The target was the S23 ribosomal protein.

Target sequence: MAGSYKDLIVWQRAIQMTLAVYKLSAAFPKDETYGLTSQIRRASVSVASNIAEGYGRGSRGEYRQFLGIARGSNCEVQTQLFIARELGYGTPGLQKDADDLSDQVGKMLHALLDKLNRPSTN

Starting nanobody: QVQLVETGGGLVQPGGSLRLSCTASGYNFIKYSMNWVRQAPGKGLEWLSGISALGVQTYYVDSVKGRFTISRDNAKNTLYLQMNSLQPDDTAVYFCARSYSYTKNLSAFDYWGQGTQVTVSS

In silico complex, binder last:
Amino acid sequence: MAGSYKDLIVWQRAIQMTLAVYKLSAAFPKDETYGLTSQIRRASVSVASNIAEGYGRGSRGEYRQFLGIARGSNCEVQTQLFIARELGYGTPGLQKDADDLSDQVGKMLHALLDKLNRPSTN
Amino acid sequence: QVQLVETGGGLVQPGGSLRLSCTASGYNFIKYSMNWVRQAPGKGLEWLSGISALGVQTYYVDSVKGRFTISRDNAKNTLYLQMNSLQPDDTAVYFCARSYSYTKNLSAFDYWGQGTQVTVSS
């Protein structure tokens, strides 16, 4: 019997990344409430959400498709973290925490997608 | 391997100018903030200036504002410090250093150049 998507390390790491993004973006200027703050929070939530949705759909093809969407959302998070650093938003420690987690998520998604793009051997 | 190599130091008379360069290799230069730090004879390290990855934000310690200008050329992987109106108390070894984002905290700088000597003497 297959386990829950909550057992996936990549999902757990994506949740940690989202929480780090919320903590970091809480210190963004108020002028960004409906700008970068909203955008980065939505993108970070989308990463974990698409991992879970792909797993929940139950086919290899749909799992691969939704992991691809999650990877795209993770690139969006990384881009928005870069913009935040360039503008000096947040603290260096919180910036690094979020960026390290997004990098880990990206590597895990890459490895998982690479595995799913190979023919199954059994 | 990350390498940072400073050039452009030398002997200059009070009121003179120098331009320091720091050539970076072994990493993606545009991913990191860069900094200038100096160490006067018998003194500790003093952070002078920082610049964000794309150059959007620049920062200076009060003692050099208006006299020193930090810049970077990301196409050449090179950091610069234009130093004008130099005085004898600017005599020091000048280092470039890499940081993930803006900080004055020297312990957060993960790679340092070897330094270049600047001597201001009549």

Every structure and binding outcome here was predicted by a model, and none was measured in an experiment.

The first mutant was Y100D, in the binder's CDR3 loop (numbering runs sequentially along each chain). Tyr100 lay against the target's Arg85, Gln95, Lys96 and Asp99, with hydrogen bonds to Arg85 and Asp99. With aspartate there, the complex was predicted to form far less readily, so the starting design remained the baseline, the best design so far. The model could not place this mutant reliably. A short, charged side chain probably could not cover the same surface, and may have been repelled by the target's Asp99.

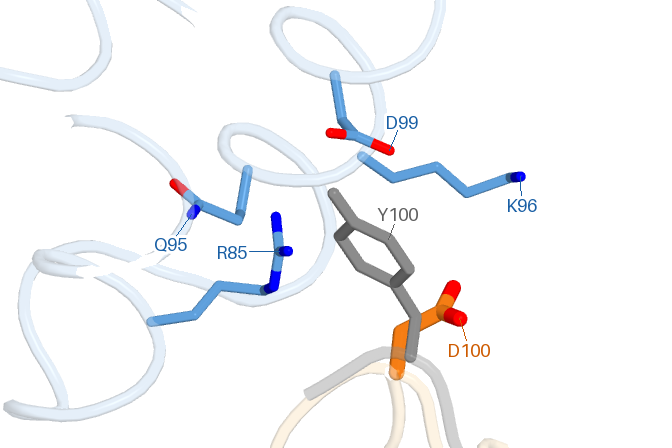
Y100D beside the target's Arg85, Gln95, Lys96 and Asp99, with the old side chain in gray, the new one in orange and target residues in blue. In every panel, a dashed line is a polar contact in that particular model; the text counts only contacts that most of the models share.

Y100L exchanged the same tyrosine, with its ring and hydrogen bonds, for leucine. This replacement was predicted to leave affinity about the same, and the baseline did not change. Leu100 rested on the target's Arg85, Lys96 and Asp99, without hydrogen bonds or contact with Gln95. Nonpolar packing therefore seemed to matter more here than hydrogen bonding, which is plausible because arginine and lysine carry long hydrocarbon stems beneath their charges.

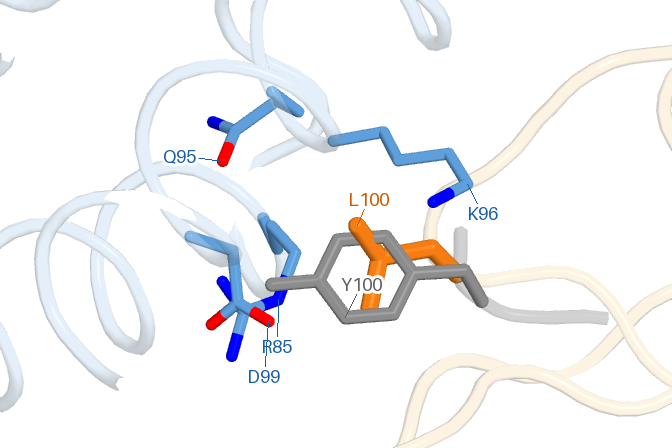
Y100L with the target's Arg85, Gln95, Lys96 and Asp99.

A108Y enlarged a CDR3 alanine that had no consistent contact with the target. The prediction classed this mutant as strongly affinity-enhancing, and it became the baseline. Tyr108 reached the target's Pro92. Aromatic rings often sit well against proline, so the gain likely came from covering a surface that alanine was too short to reach.

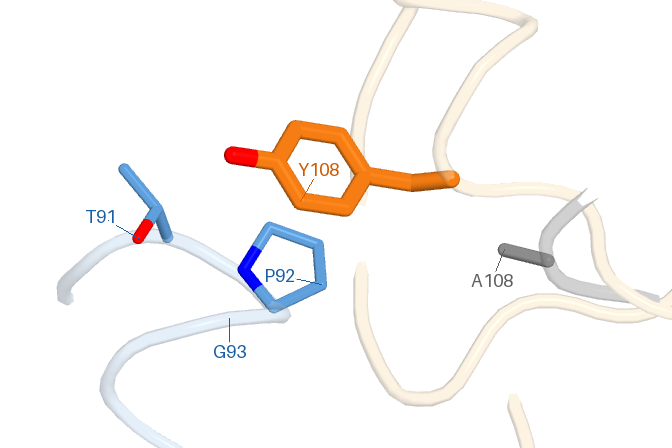
A108Y near the target's Thr91, Pro92 and Gly93.

In CDR2, L54V shortened a leucine that leaned on the target's Phe82 and Glu86 and hydrogen-bonded to Glu86 through its backbone. The complex was expected to form less readily, and leucine stayed. Val54 kept all of those contacts, so they did not explain the drop.

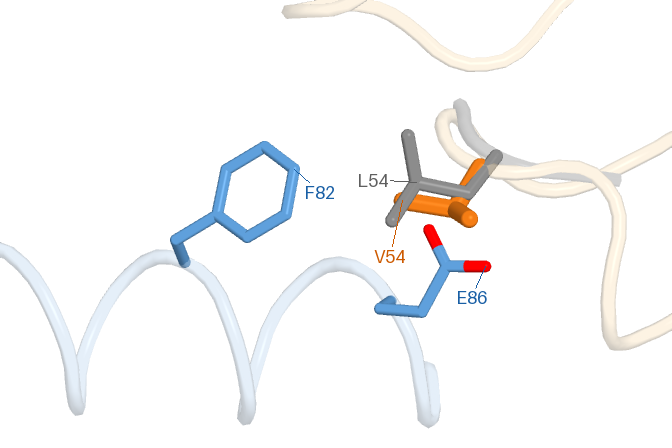
L54V beside the target's Phe82 and Glu86.

Y100F removed the hydroxyl from the binder's Tyr100, the residue that hydrogen-bonded to the target's Arg85 and Asp99. Incorporating it boosted predicted affinity, making Y100F/A108Y the baseline. Phe100 lost the hydrogen bonds but still covered the target's Arg85, Gln95, Lys96 and Asp99. The ring was apparently the useful part, and the hydroxyl's bonds may not have repaid the cost of taking it out of water.

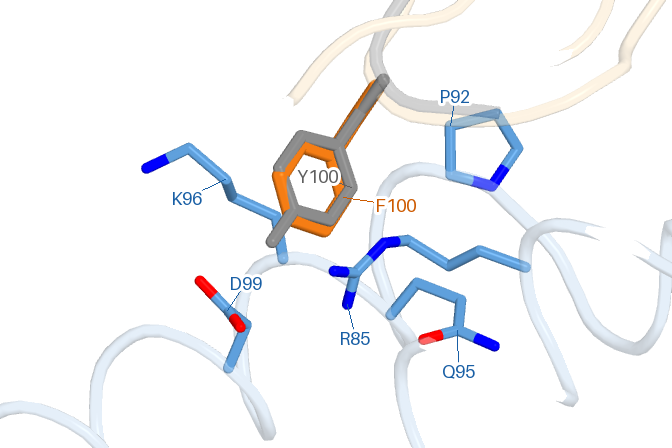
Y100F among the target's Arg85, Pro92, Gln95, Lys96 and Asp99.

L54R put a long, positive side chain in place of the leucine touching the target's Phe82 and Glu86. The model rated it strongly affinity-reducing, and it was dropped. Arg54 did not pair with Glu86 or settle on any other target residue, and the binder's Ser52 and Ala53 lost their hydrogen bonds to Glu86. Elsewhere, the backbones of the binder's Lys31 and Phe100 bonded to the target's Arg85, and the binder's Tyr32 met the target's Lys96. This suggested a shifted pose in which new contacts could not make up for CDR2's loosened hold.

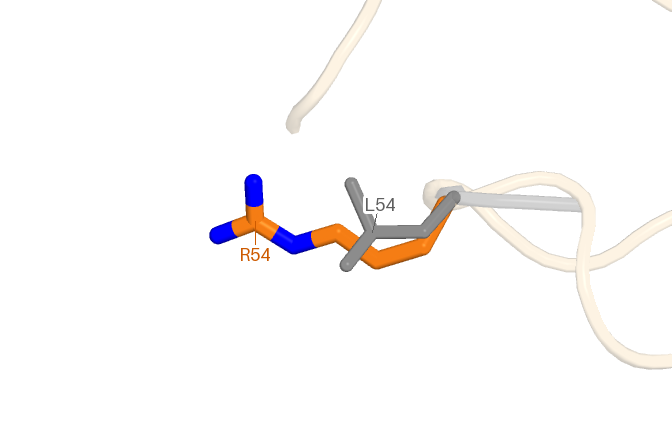
L54R, with the previous binder superimposed on the mutant's pose.

L54F placed an aromatic ring where that leucine met the target's Phe82 and Glu86. The modelled complex formed less readily, leaving the baseline as it was. Phe54 kept the same partners and the backbone hydrogen bond, while the binder's Ser101 gained a hydrogen bond to the target's Gln95. The contacts offered no clear cause, though the ring may have been too bulky to fit comfortably.

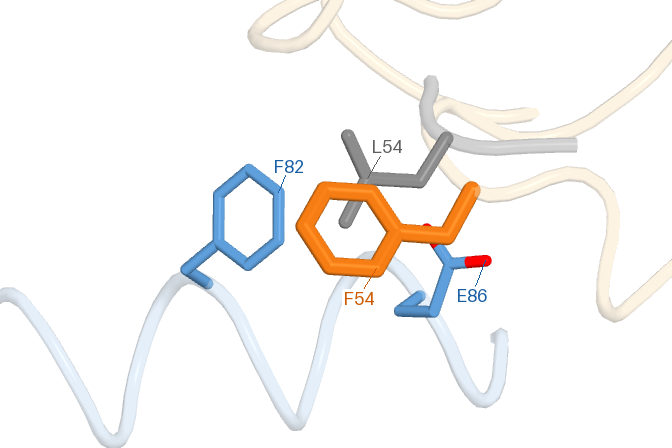
L54F next to the target's Phe82 and Glu86.

S52H replaced a small CDR2 serine that both touched and hydrogen-bonded to the target's Glu86. It sharply reduced predicted affinity and was not kept. His52 still lay against Glu86, but its hydrogen bonds went to the target's backbone at Arg85 and Glu86, and the binder's Leu54 lost its own backbone bond to Glu86. The larger side chain probably disturbed the loop's close fit around the glutamate.

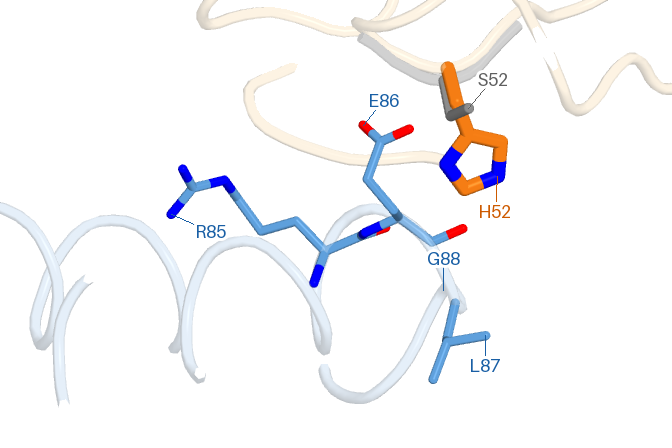
S52H with the target's Arg85, Glu86, Leu87 and Gly88.

Back in CDR3, S101F changed a serine that rested against the target's Arg85. This mutant was computed to be strongly affinity-reducing, so serine remained. Phe101 contacted the target's Pro92 instead of Arg85, and the binder's Thr103 lost its contact with that proline. The ring seemed to have crowded into space that the loop already used.

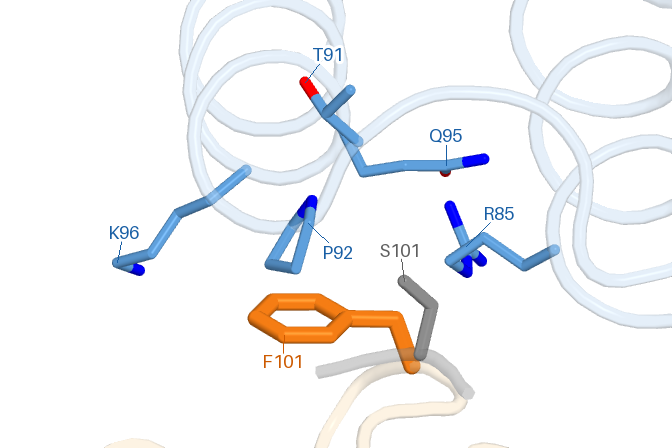
S101F among the target's Arg85, Thr91, Pro92, Gln95 and Lys96.

Y108I swapped the tyrosine lying on the target's Pro92 for a branched aliphatic residue. With isoleucine, the complex was predicted to form less readily, and the baseline kept its tyrosine. Ile108 made no lasting contact with the target. The binder's Thr103 also came away from Pro92, although its Ser101 gained a hydrogen bond to the target's Gln95. Being hydrophobic was apparently not enough here without the reach or flat face of a ring.

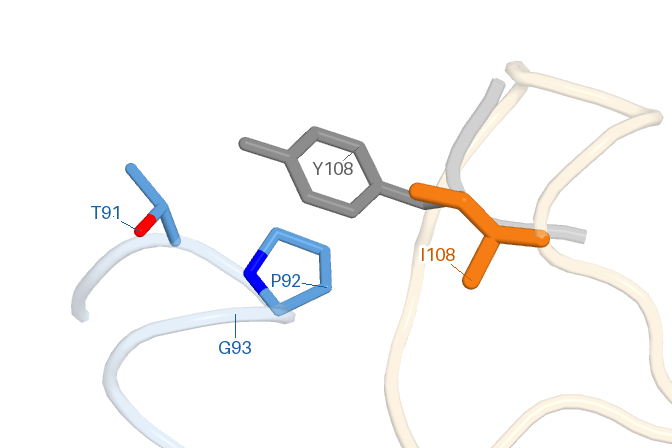
Y108I near the target's Thr91, Pro92 and Gly93.

L54I moved the branch point of the side chain touching the target's Phe82 and Glu86. The replacement did not appreciably alter predicted affinity, and leucine was retained. Ile54 touched both residues and preserved the backbone hydrogen bond to Glu86, consistent with a side chain of the same size filling much the same space.

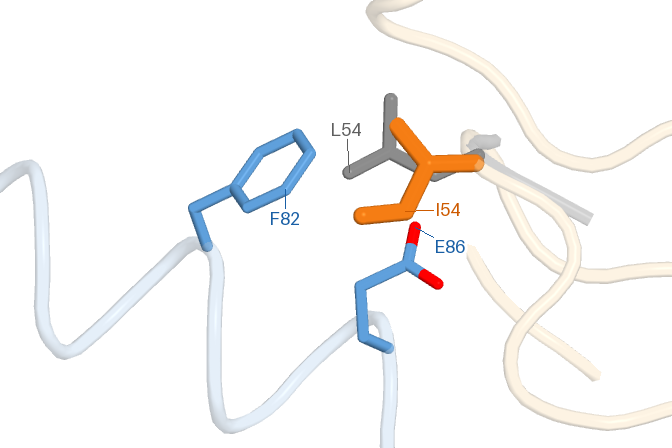
L54I alongside the target's Phe82 and Glu86.

L54S made that position small and polar, removing the leucine side chain that lay on the target's Phe82 and Glu86. The prediction was roughly affinity-neutral, so the baseline held. Ser54 gave up the packing, kept the backbone bond and added a side-chain hydrogen bond to Glu86. The binder's Tyr108 also picked up the target's Thr91. The new hydrogen bond may have offset the lost packing, a trade that valine could not make.

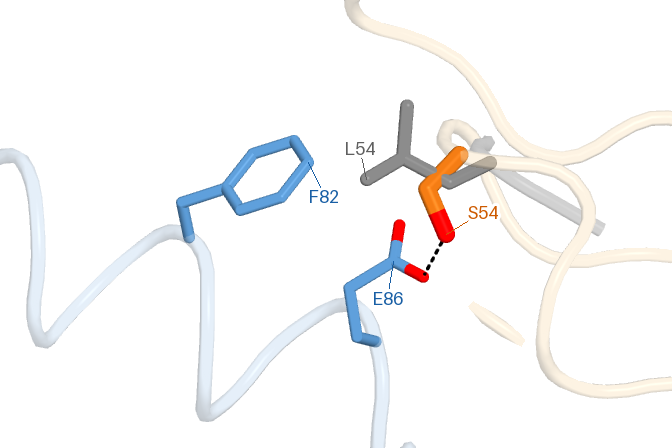
L54S with the target's Phe82 and Glu86.

S101A took the hydroxyl off the serine beside the target's Arg85. The complex was expected to form about as readily as before, and the replacement was not carried forward. Ala101 touched the target's Arg85, Pro92 and Gln95. Set beside the phenylalanine mutant, this suggested that small size mattered more at this position than the hydroxyl did.

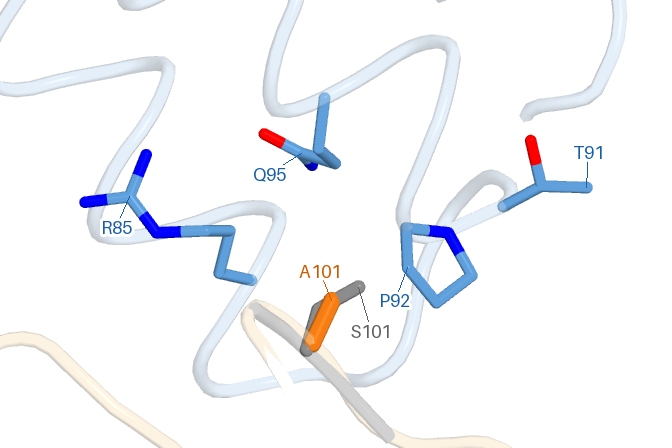
S101A among the target's Arg85, Thr91, Pro92 and Gln95.

Y59W widened the ring of a CDR2 tyrosine that only grazed the target's Leu87 and Gly88. Incorporating it raised predicted affinity, and Y59W/Y100F/A108Y became the baseline. Trp59 settled against Gly88, as did the binder's Tyr102. Glycine has no side chain to shield its backbone, so this target loop likely offered a surface that the broader ring could cover better.

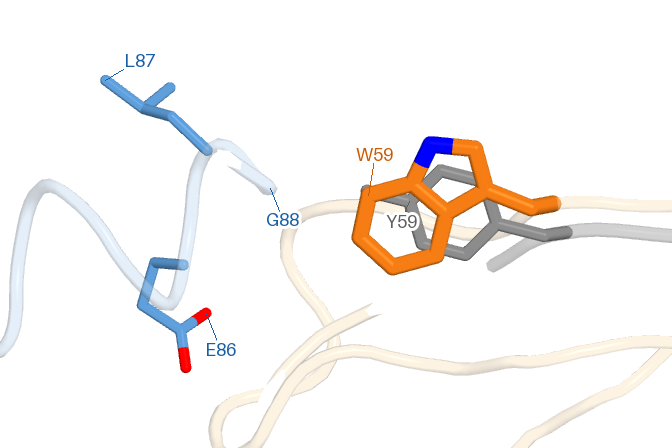
Y59W beside the target's Glu86, Leu87 and Gly88.

Y102S removed the CDR3 ring that now lay on the target's Gly88. The model classed the mutant as affinity-reducing, and it was set aside. Ser102 only brushed the target's Arg85 and Gly88, and the binder's Trp59 lost its packing against Gly88 too. The two aromatic residues may have helped hold each other against this loop.

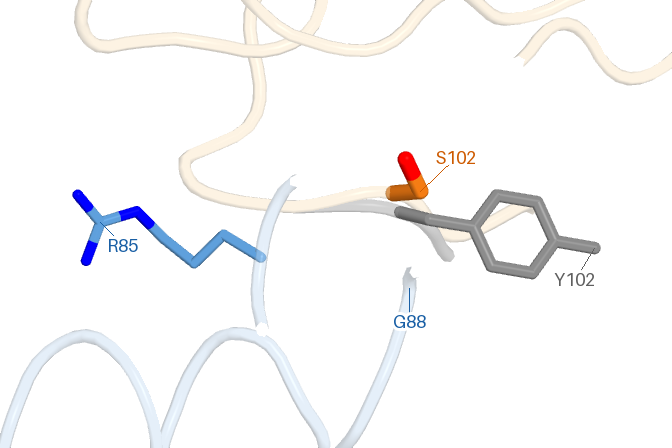
Y102S near the target's Arg85 and Gly88.

F100H put a smaller, polar ring in place of the phenylalanine spanning the target's Arg85, Gln95, Lys96 and Asp99. The complex was predicted to form far less readily, and phenylalanine stayed. His100 touched the same residues, and the binder's Gln57 gained contact with the target's Leu87, so the contacts alone did not account for the loss. A cost for burying polar atoms would fit this result and the earlier ones with aspartate, leucine and tyrosine.

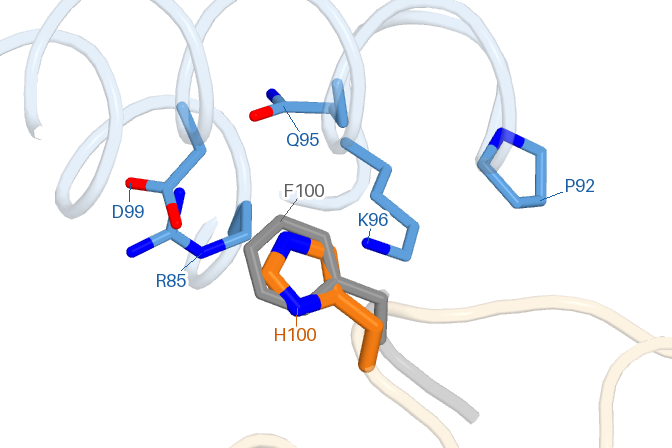
F100H among the target's Arg85, Pro92, Gln95, Lys96 and Asp99.

The best design overall was Y59W/Y100F/A108Y. It was predicted to bind far better than the starting nanobody, and its interface was modelled with confidence.

Final sequence: QVQLVETGGGLVQPGGSLRLSCTASGYNFIKYSMNWVRQAPGKGLEWLSGISALGVQTWYVDSVKGRFTISRDNAKNTLYLQMNSLQPDDTAVYFCARSFSYTKNLSYFDYWGQGTQVTVSS

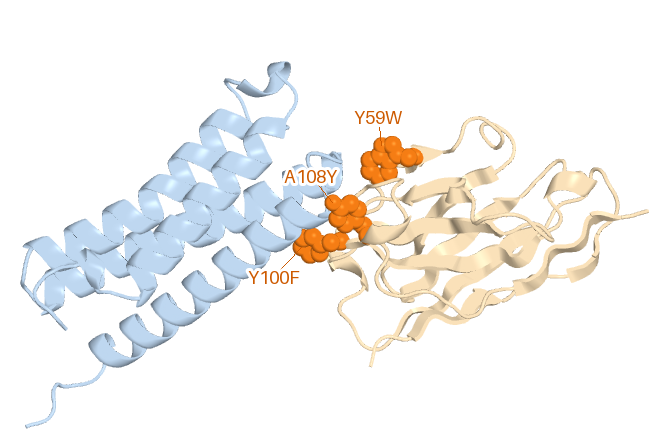
The whole final complex, with the target in pale blue, the binder in pale orange and the side chains of Y59W/Y100F/A108Y as orange spheres.

Taken together, the predictions favored a binder that laid aromatic rings across this target. At binder position 100, against the target's Arg85, Gln95, Lys96 and Asp99, they preferred phenylalanine despite the charged surroundings. Tyrosine and leucine were workable there, while aspartate and histidine were costly. They also favored tyrosine at binder position 108 to reach the target's Pro92, and tryptophan at 59 with tyrosine at 102 to cover the target's Gly88. In the final model, the binder's Thr103 also touched Pro92 and its Lys31 formed a salt bridge with the target's Asp99, though neither position was varied.

The other anchor was CDR2's hold on the target's Glu86, through the binder's Ser52 and the backbones of its Ala53 and Leu54. The predictions favored keeping serine at 52 and accepted leucine, isoleucine or serine at 54, where valine and phenylalanine did worse and arginine much worse. At binder position 101, they favored a small residue such as serine or alanine. The changes they argued against were adding bulk at 52 or 101, putting a strongly polar side chain at 100, and removing the ring at 102 or 108.